# Fitting a helical minibinder to the strands and loops of KIF21A

The binder covered a patch of strands and loops on kinesin-like protein KIF21A isoform X2 from Watersipora subatra, of which the sequence here may be a single domain. A largely hydrophobic strand ran through the middle of the patch, with loops on either side offering backbone groups for hydrogen bonds. All structures and binding outcomes here came from a prediction model, and none was measured in an assay.

Target sequence: MRLTNTQTGGTQNKKAQSFGTVSSCDKVTSSNQSLICVKKAVGHTKAVLSICAAENLLVSGSKDLTCKVWNMSIGSEVLCLGGHPNYVSKVRYCEVNRLVYTVSNSFVKMWDIRAGAKCITVLSSSGLVHDSIPVEPASSSQAILQQGEQQIFDIQVSRDGHKLYTTTGTTVQLWDLNT

Starting minibinder, 70 residues: NNARRYRLRELKEQREHHRAALAYLEARLEDKEVSEEKKEEIRQAAELIKSWLKSIEKEIAALEKALASS

Predicted complex (target, then binder):
């Protein structure tokens, strides 16, 4: 699926759909009461489900199974975080510890963006901690929740980065990240 | 060994994404429409990505060696 409105005839623009760039929006001149679109971040190949912005960083999670980290000042993606079992349905960023949090199915992946695309921890909805998502080659395009795990619908991180809040069903769980 | 093979696949994907980002940034440094102030930001980002690539290449080599010897 194309999420861009680029109308150029250049063949490189069509291929560049997979690598994210930030471009100016077309100017709206019909009314001075409308909101003005100034920029768009183009590169995800399926619906963007979640965003988080901080200063010059934009973090986006998508149905294309990736999270992109964008430097809005430079105007491009700088990281593409993968290895998710399904849609990246929520993203968060903590400026204090420079960690990005991505949610896919029953997992939260934690990424140190100072070290590139390094995933440092995976938390499951049951509280199990892993170095990486446990990959069983299901070869399915549809990810299945592991036994004893629940879909995580939302997360939040405390300002200092020491607490993680997750939602599953009717419950909110608080996780202490200082271990 | 399945954990090592999974990690190796992740690193190779990360390497390709970093290579693409670096190529894009290096092309922008040749663009006369980009200000020198912005080019300095781009140079700093490119150097950071280069350092990530060096680290990734080392980790890939170590994992490939470990897998060949197991």
């Amino acid at each position: 699926m194309r999420l861009t409105n680029t109308q150029t005839g250049g063949t490189q623009n069509k291929k560049a759909q997979s690598f994210g760039t930030v471009s100016s929006c077309d100017k709206v001149t019909s009314s001075n009461q409308s909101l003005i679109c100034v920029k768009k971040a183009v590169g995800h190949t399926k619906a963007v489900l979640s965003i988080c912005a901080a200063e010059n960083l934009l973090v986006s999670g998508s149905k294309d199974l990736t999270c992109k980290v964008w430097n809005m000042s430079i105007g491009s993606e700088v990281l593409c975080l993968g290895g998710h079992p399904n849609y990246v349905s929520k993203v968060r960023y903590c400026e204090v510890n420079r960690l990005v949090y991505t949610v896919s199915n029953s997992f939260v992946k934690m990424w140190d963006i100072r070290a590139g695309a390094k995933c440092i921890t995976v938390l499951s909805s049951s509280g199990l901690v892993h170095d990486s998502i446990p990959v069983e080659p299901a070869s399915s395009s549809q990810a299945i929740l592991q036994q004893g795990e629940q879909q995580i619908f939302d997360i939040q991180v405390s300002r200092d980065g020491h607490k993680l809040y997750t939602t599953t069903g009717t419950t909110v769980q608080l996780w202490d990240l200082n271990t | 060994n399945n954990a090592r093979r999974y990690r190796l696949r992740e690193l190779k994907e990360q390497r390709e994404h970093h290579r693409a980002a670096l190529a894009y940034l290096e092309a922008r440094l040749e663009d006369k429409e980009v200000s020198e102030e912005k080019k300095e930001e781009i140079r700093q980002a490119a150097e950071l990505i280069k350092s990530w690539l060096k680290s990734i290449e080392k980790e890939i080599a170590a994992l490939e060696k470990a897998l060949a010897s197991s």

The binder's first helix lay along the target strand spanning S76 to C80. Binder H17 rested against target C80, binder A21 and Y24 met target F19, and binder Q14 and R28 hydrogen-bonded to the backbone of target A117 and I74, respectively. From the second helix, K38, E41 and I42 gathered around the target's S73–I74 loop, while W52 lay against target L79 and the R114–A117 loop.

Each mutant was made from the best design so far and compared with it, and its changes were carried forward only if it ranked higher.

## The first helix and the flanking loops

The first mutant, A21K with I42M, ranked far lower than the starting design. The binder could no longer be placed with confidence, so there were no new contacts to read. A21 had sat against target F19 and I42 against target I74. A long, charged lysine may have fitted poorly where a methyl group had met an aromatic ring, but the methionine could also have contributed.

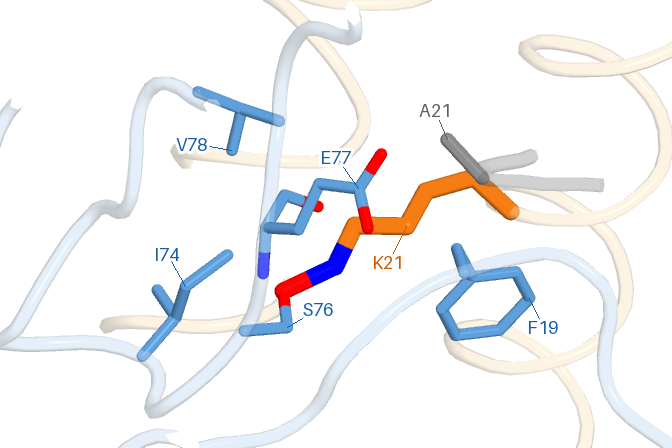
A21K beside target F19, I74 and S76 to V78, with the old side chain gray, the new one orange and target residues blue. Dashes in these pictures mark polar contacts in a single prediction; a bond that most other predictions lack is treated as absent in the text.

Y6F with K38E weakened predicted binding. Position 6, early in the first helix, kept its contact with target V135. K38 had hydrogen-bonded to target S73, whereas the glutamate only grazed that loop, and binder E41 lost its own bond to the serine. The loosened hold on this loop seemed the likelier cause.

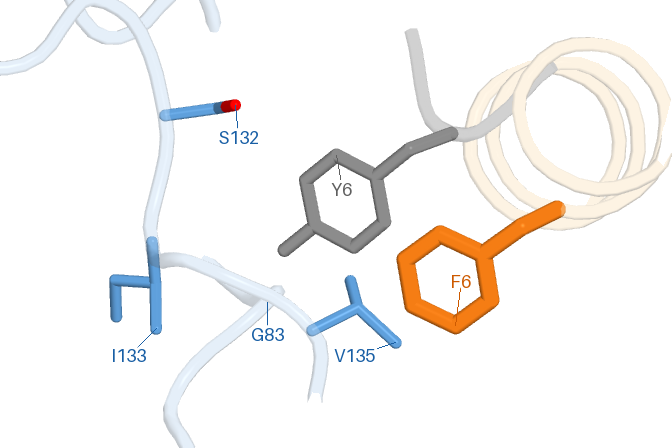
Y6F with target G83, S132, I133 and V135.

A3K with Q14N outperformed the starting design in silico and became the best design so far. Position 3 had no lasting contact with the target before or after. The shorter asparagine at 14 gave up the backbone bond to target A117 and only brushed target C80 and A117. These contacts did not explain the gain.

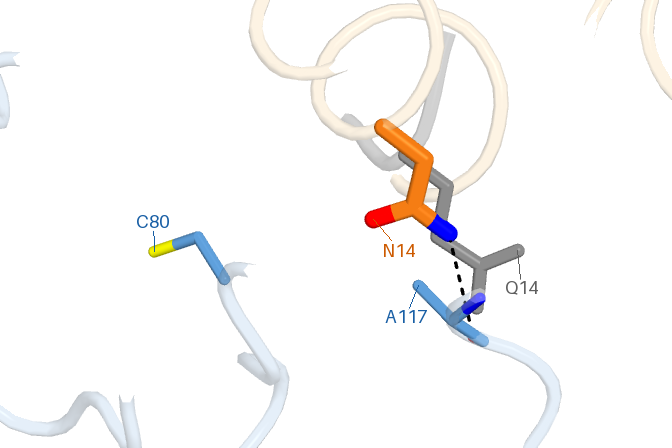
Q14N near target C80 and A117.

## Around target F19

Combining E10D, A20E and Y24Q left predicted binding about the same. On the first helix, E20 and Q24 both stayed against target F19, but the glutamine lacked the tyrosine's reach to target T21 and S76. The binder shifted, with D10 bonding to target S132 and binder R9 to the backbone of target I133 and V135, while K38 lost its bonds to target S73. Gains at one end may have offset losses at the other.

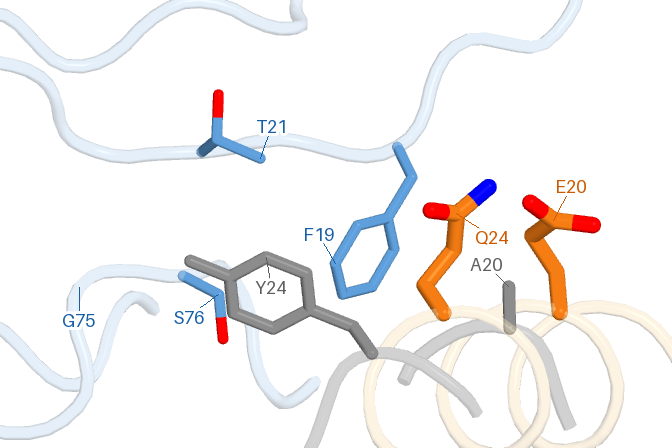
Y24Q and A20E with target F19, T21, G75 and S76.

The mutant carrying L25F, R28K and W52F was predicted to destabilize the complex. F25 only skimmed target I74 and the central strand, and K28 lost the arginine's backbone bond to target I74. F52 covered the same target residues as the tryptophan but, lacking the indole NH, could not bond to the backbone of target R114. Either lost bond might have mattered, and this mutant could not separate them.

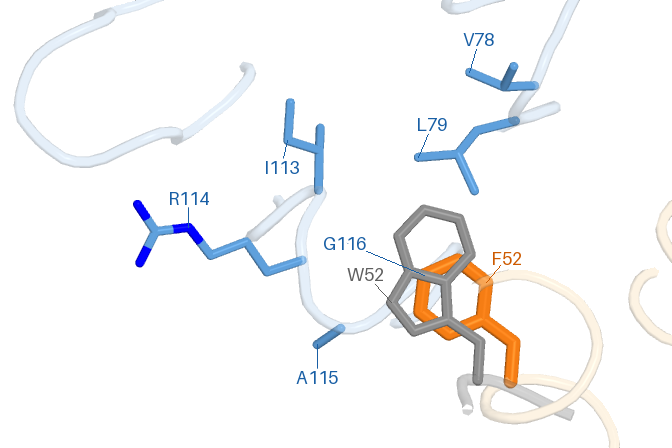
W52F among target V78, L79 and I113 to G116.

H18M with Y24F ranked about level with the best design so far. F24 preserved the contacts with target F19, T21 and S76, suggesting that the tyrosine hydroxyl was dispensable. Methionine at 18 lay as loosely against target L79 and A117 as histidine had. Binder H17 gained a bond to target E77 and binder L25 settled against target I74, with no net benefit.

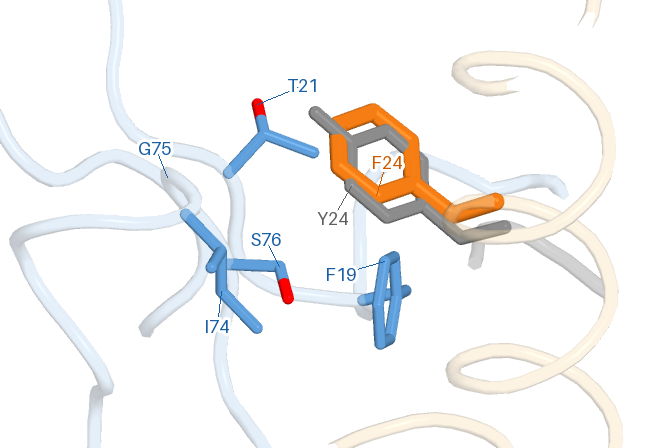
Y24F beside target F19, T21 and I74 to S76.

With A21V and Y24H, predicted binding was stronger, and both changes were kept. Both new side chains lay against target F19, although H24 no longer reached target T21 or S76. The binder shifted so that its H17 hydrogen-bonded to target E77 and met target L79, while its K38 lost a bond to target S73. Valine's modest extra bulk may have seated the helix better, but neither change was tested alone.

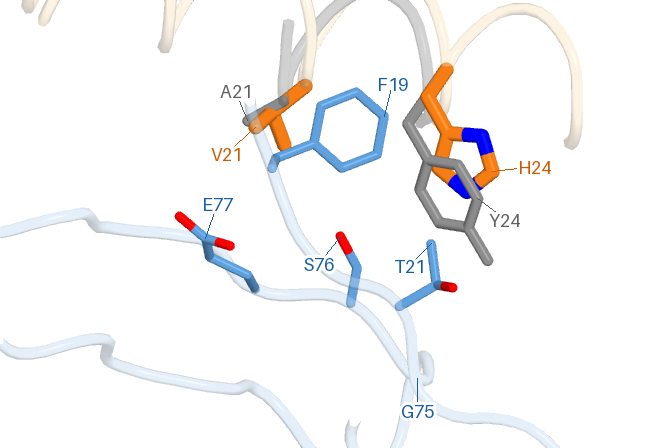
Y24H and A21V with target F19, T21, S76 and E77.

## The rim of the interface

N14M with R28Y was computed to be strongly unfavorable. M14 made closer contact with target A117 than the asparagine had. Near the end of the first helix, Y28 lay against target R2 in place of the arginine's bond to the backbone of target I74. A bulky ring may have suited this edge poorly, though an effect of the methionine could not be excluded.

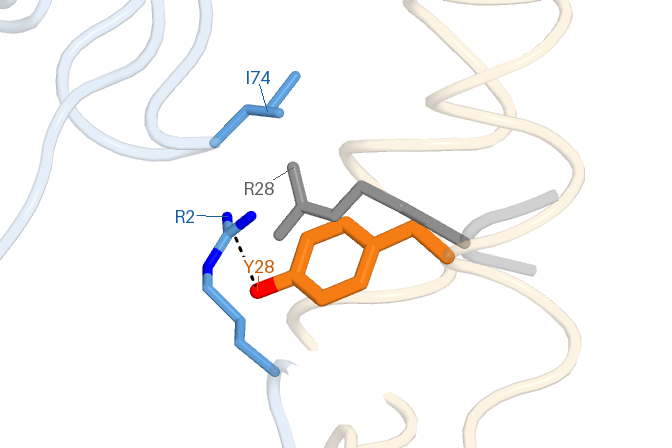
R28Y with target R2 and I74.

The pair L25E and E41I underperformed in silico. E25 stayed against target I74 and added a hydrogen bond to target S76. On the second helix, I41 touched target S73 and I74 but could not replace the glutamate's bond to the serine, and binder K38 lost its backbone bond there too. The new bond apparently did not repay those losses, or the cost of putting a charge beside an isoleucine.

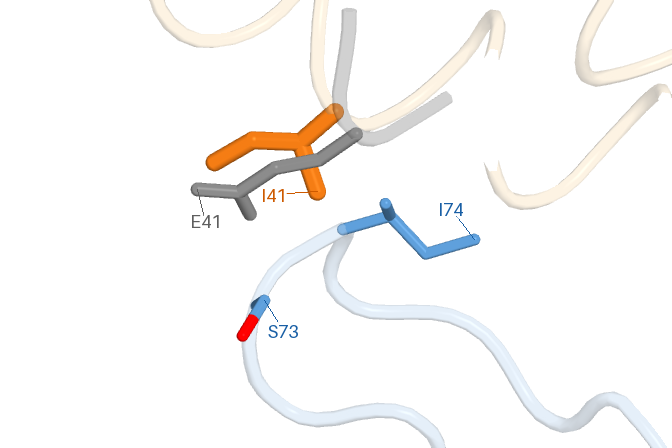
E41I beside target S73 and I74.

Predicted binding was much weaker with E16P and H18A. Position 16 made no persistent target contact in either form, but proline lacks the backbone NH that a helix needs and may have distorted the first helix. A18 lost the histidine's light contact with target L79 and A117, and binder L25 came away from target I74. A new salt bridge from binder K3 to target D131 did not rescue the mutant.

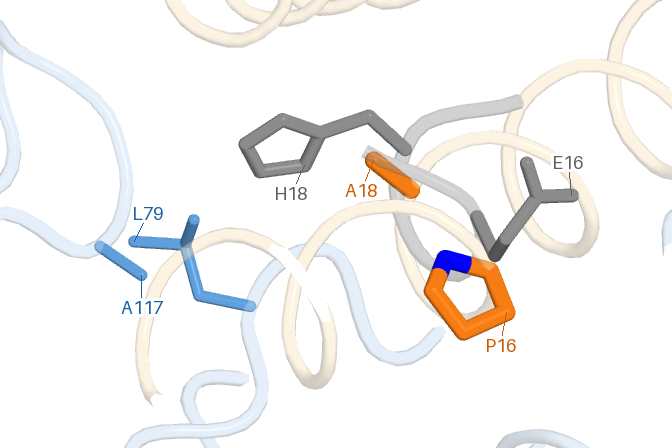
H18A and E16P with target L79 and A117.

Together, Y6F, E10Q and K38L were computed to be roughly neutral. F6 lost the tyrosine's contact with target P137, and position 10 remained at the fringe of target G83. L38 traded a backbone bond to target S73 for hydrophobic contact with target I74. Since Y6F was tolerated here, the glutamate at 38 looked more likely to have caused the earlier setback.

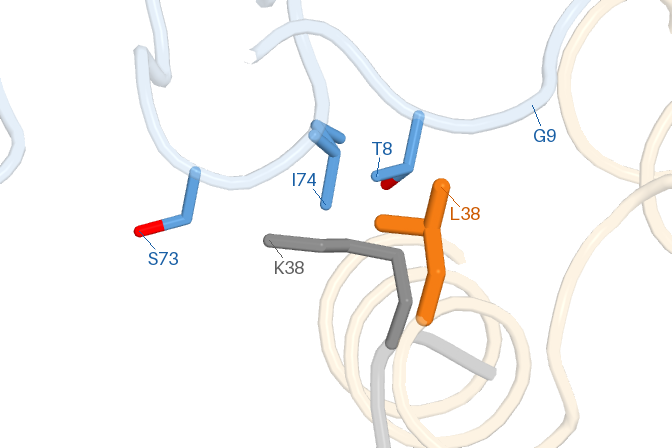
K38L near target T8, G9, S73 and I74.

## The central strand and its neighbors

H18Y, A45Q and I49H were together predicted to stabilize the complex, and this mutant became the best design so far. The old residues had touched the target lightly at most. Now Y18 hydrogen-bonded to the backbone of target A117. From the second helix, Q45 bonded to target N71 while lying across target I74 and V78, and H49 both leaned on target V78 and bonded to its backbone. These additions seemed to outweigh the loop contacts lost by binder L25 and K38, though the credit could not be divided among them.

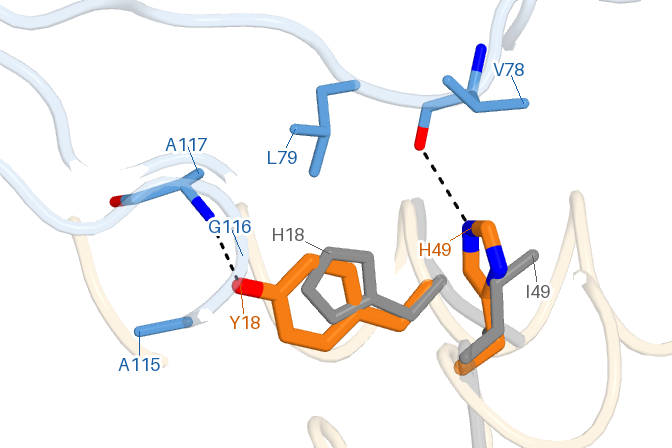
H18Y and I49H with target V78, L79 and A115 to A117.

I42L with H49D ranked far lower. Leucine at 42 still met target I74, but D49 lost hold of target V78, and binder Q45 lost its bond to target N71. Aspartate is short, charged and normally unable to donate a hydrogen bond, which made it a plausible culprit beside this hydrophobic strand. A subtler cost from the leucine's shape remained possible.

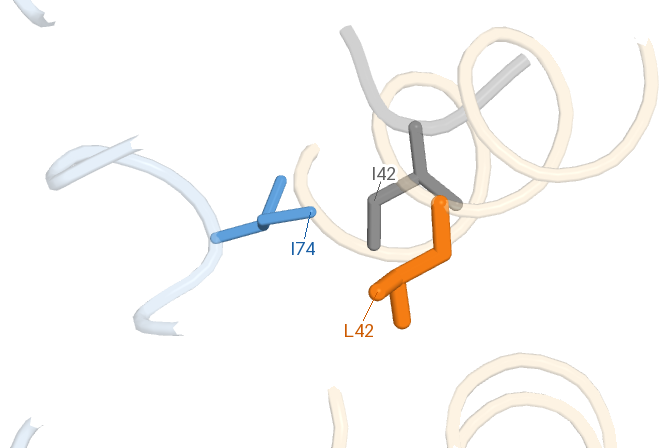
I42L beside target I74.

H17F with Y18I underperformed by a wide margin in silico. F17 spread over target F19 and E77 to C80 but could not make the histidine's hydrogen bond to target E77. I18 lost the bond to target A117 and found no stable contact instead. Broader hydrophobic coverage was apparently a poor substitute for these polar links from the first helix.

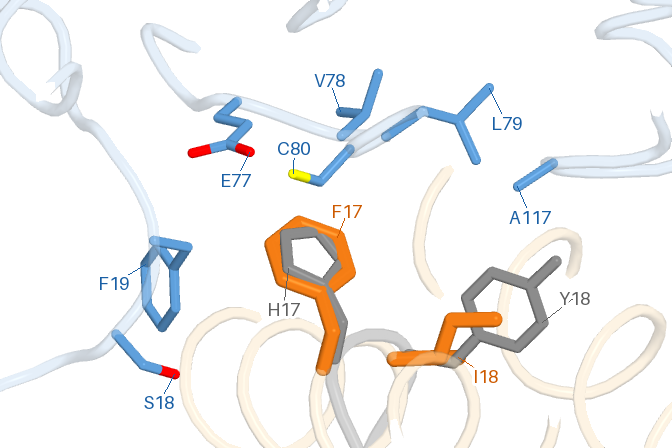
H17F and Y18I with target F19, E77 to C80 and A117.

Predicted binding hardly moved with E16D, A27G and R28K. Positions 16 and 27 stayed clear of the target. K28 only grazed target I74 where the arginine had bonded to its backbone, while binder K38 regained a bond to target S73 and binder E41 closed against target I74. The arginine's bond therefore looked replaceable, at least here, which cast more suspicion on W52F or L25F in the earlier mutant containing R28K.

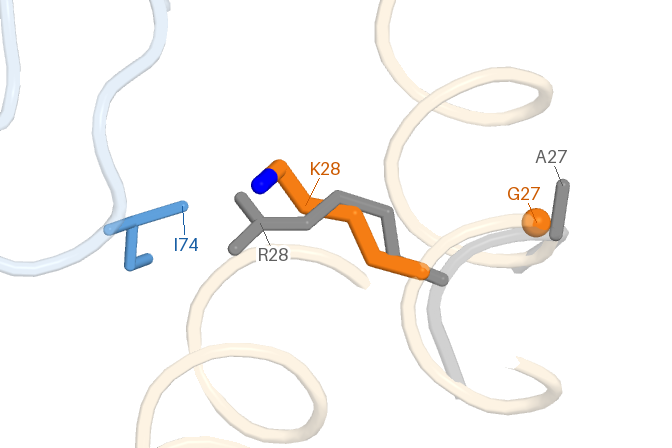
R28K and A27G with target I74.

The combination of A20R, Q45L and W52L was computed to be highly unfavorable. No reliable arrangement of the complex emerged. Previously A20 had touched target F19, Q45 had bonded to target N71, and W52 had covered target L79 and the R114 loop. Leucine could supply neither the hydrogen bonds nor the tryptophan's broad face, so several supports may have failed at once.

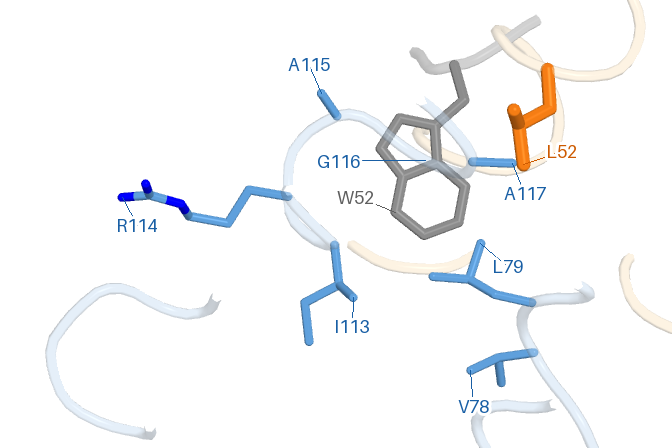
W52L among target V78, L79 and I113 to A117.

H17E, Q44K and H49I gave weaker predicted binding. E17 put a negative charge close to target E77, turning a hydrogen bond into a probable repulsion. Isoleucine at 49 again failed to engage the target, and position 44 had no regular contact either way. Binder A20 also left target F19, and binder E41 lost its bond to target S73. Replacing the two histidines seemed the most likely cause.

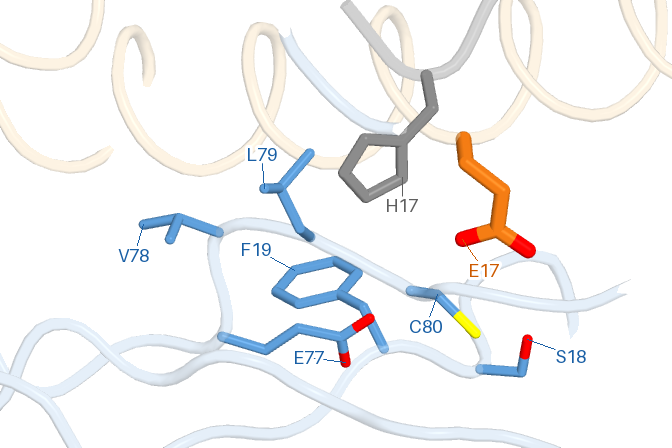
H17E beside target S18, F19 and E77 to C80.

K38S with H49R was predicted to destabilize the complex greatly. S38 gave up only a faint contact with target S73, and R49 kept both the contact and the backbone bond with target V78. Nearby, however, binder Q45 lost its hold on target N71 and V78, and binder E41 switched its bond from target S73 to N71. The longer arginine may have preserved its own interaction at its neighbors' expense.

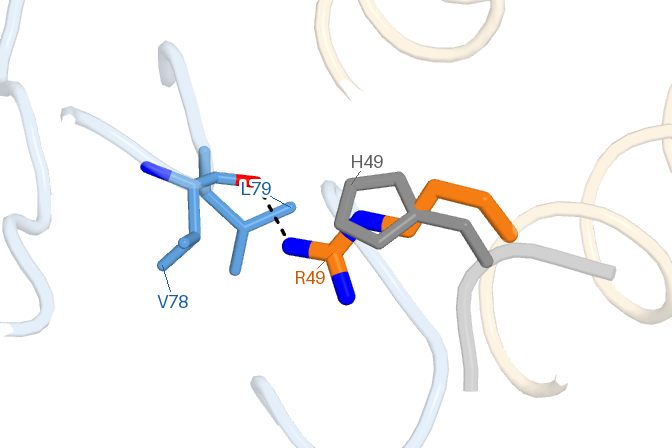
H49R with target V78 and L79.

## What this surface asks of a binder

The best design overall carried A3K, Q14N, H18Y, A21V, Y24H, A45Q and I49H. It ranked far higher than the start, and its interface was predicted with confidence.

Final sequence: NNKRRYRLRELKENREHYRAVLAHLEARLEDKEVSEEKKEEIRQQAELHKSWLKSIEKEIAALEKALASS

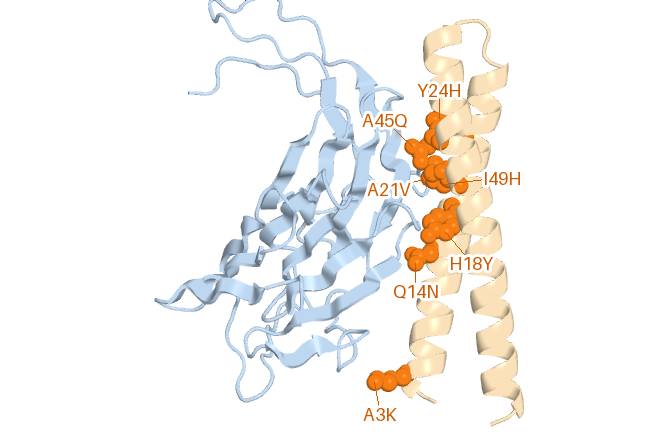
The whole final complex, with the target pale blue, the binder pale orange and side chains that differ from the start as orange spheres.

The predictions favored side chains that could lie against the central strand and its flanking loops while donating hydrogen bonds. Binder H17 paired with target E77, binder Q45 with target N71, and binder Y18, H49 and W52 with the backbone of target A117, V78 and R114, respectively. Around target F19, they favored compact nonpolar residues at binder positions 20 and 21 with a ring at 24. At the target's S73–I74 loop, the preferred pairing was a polar E41 and a hydrophobic I42 on the binder, while binder positions 6, 10, 28 and 38 tolerated some substitutions.

Because every mutant combined changes, these preferences remained inferences. On the binder, the predictions argued against lysine at 21, acids at 17, 38 or 49, tyrosine at 28, arginine at 49 and proline within the first helix. Most consistently, they disfavored exchanging the hydrogen-bonding side chains at 17, 18, 45, 49 and 52 for purely hydrophobic ones.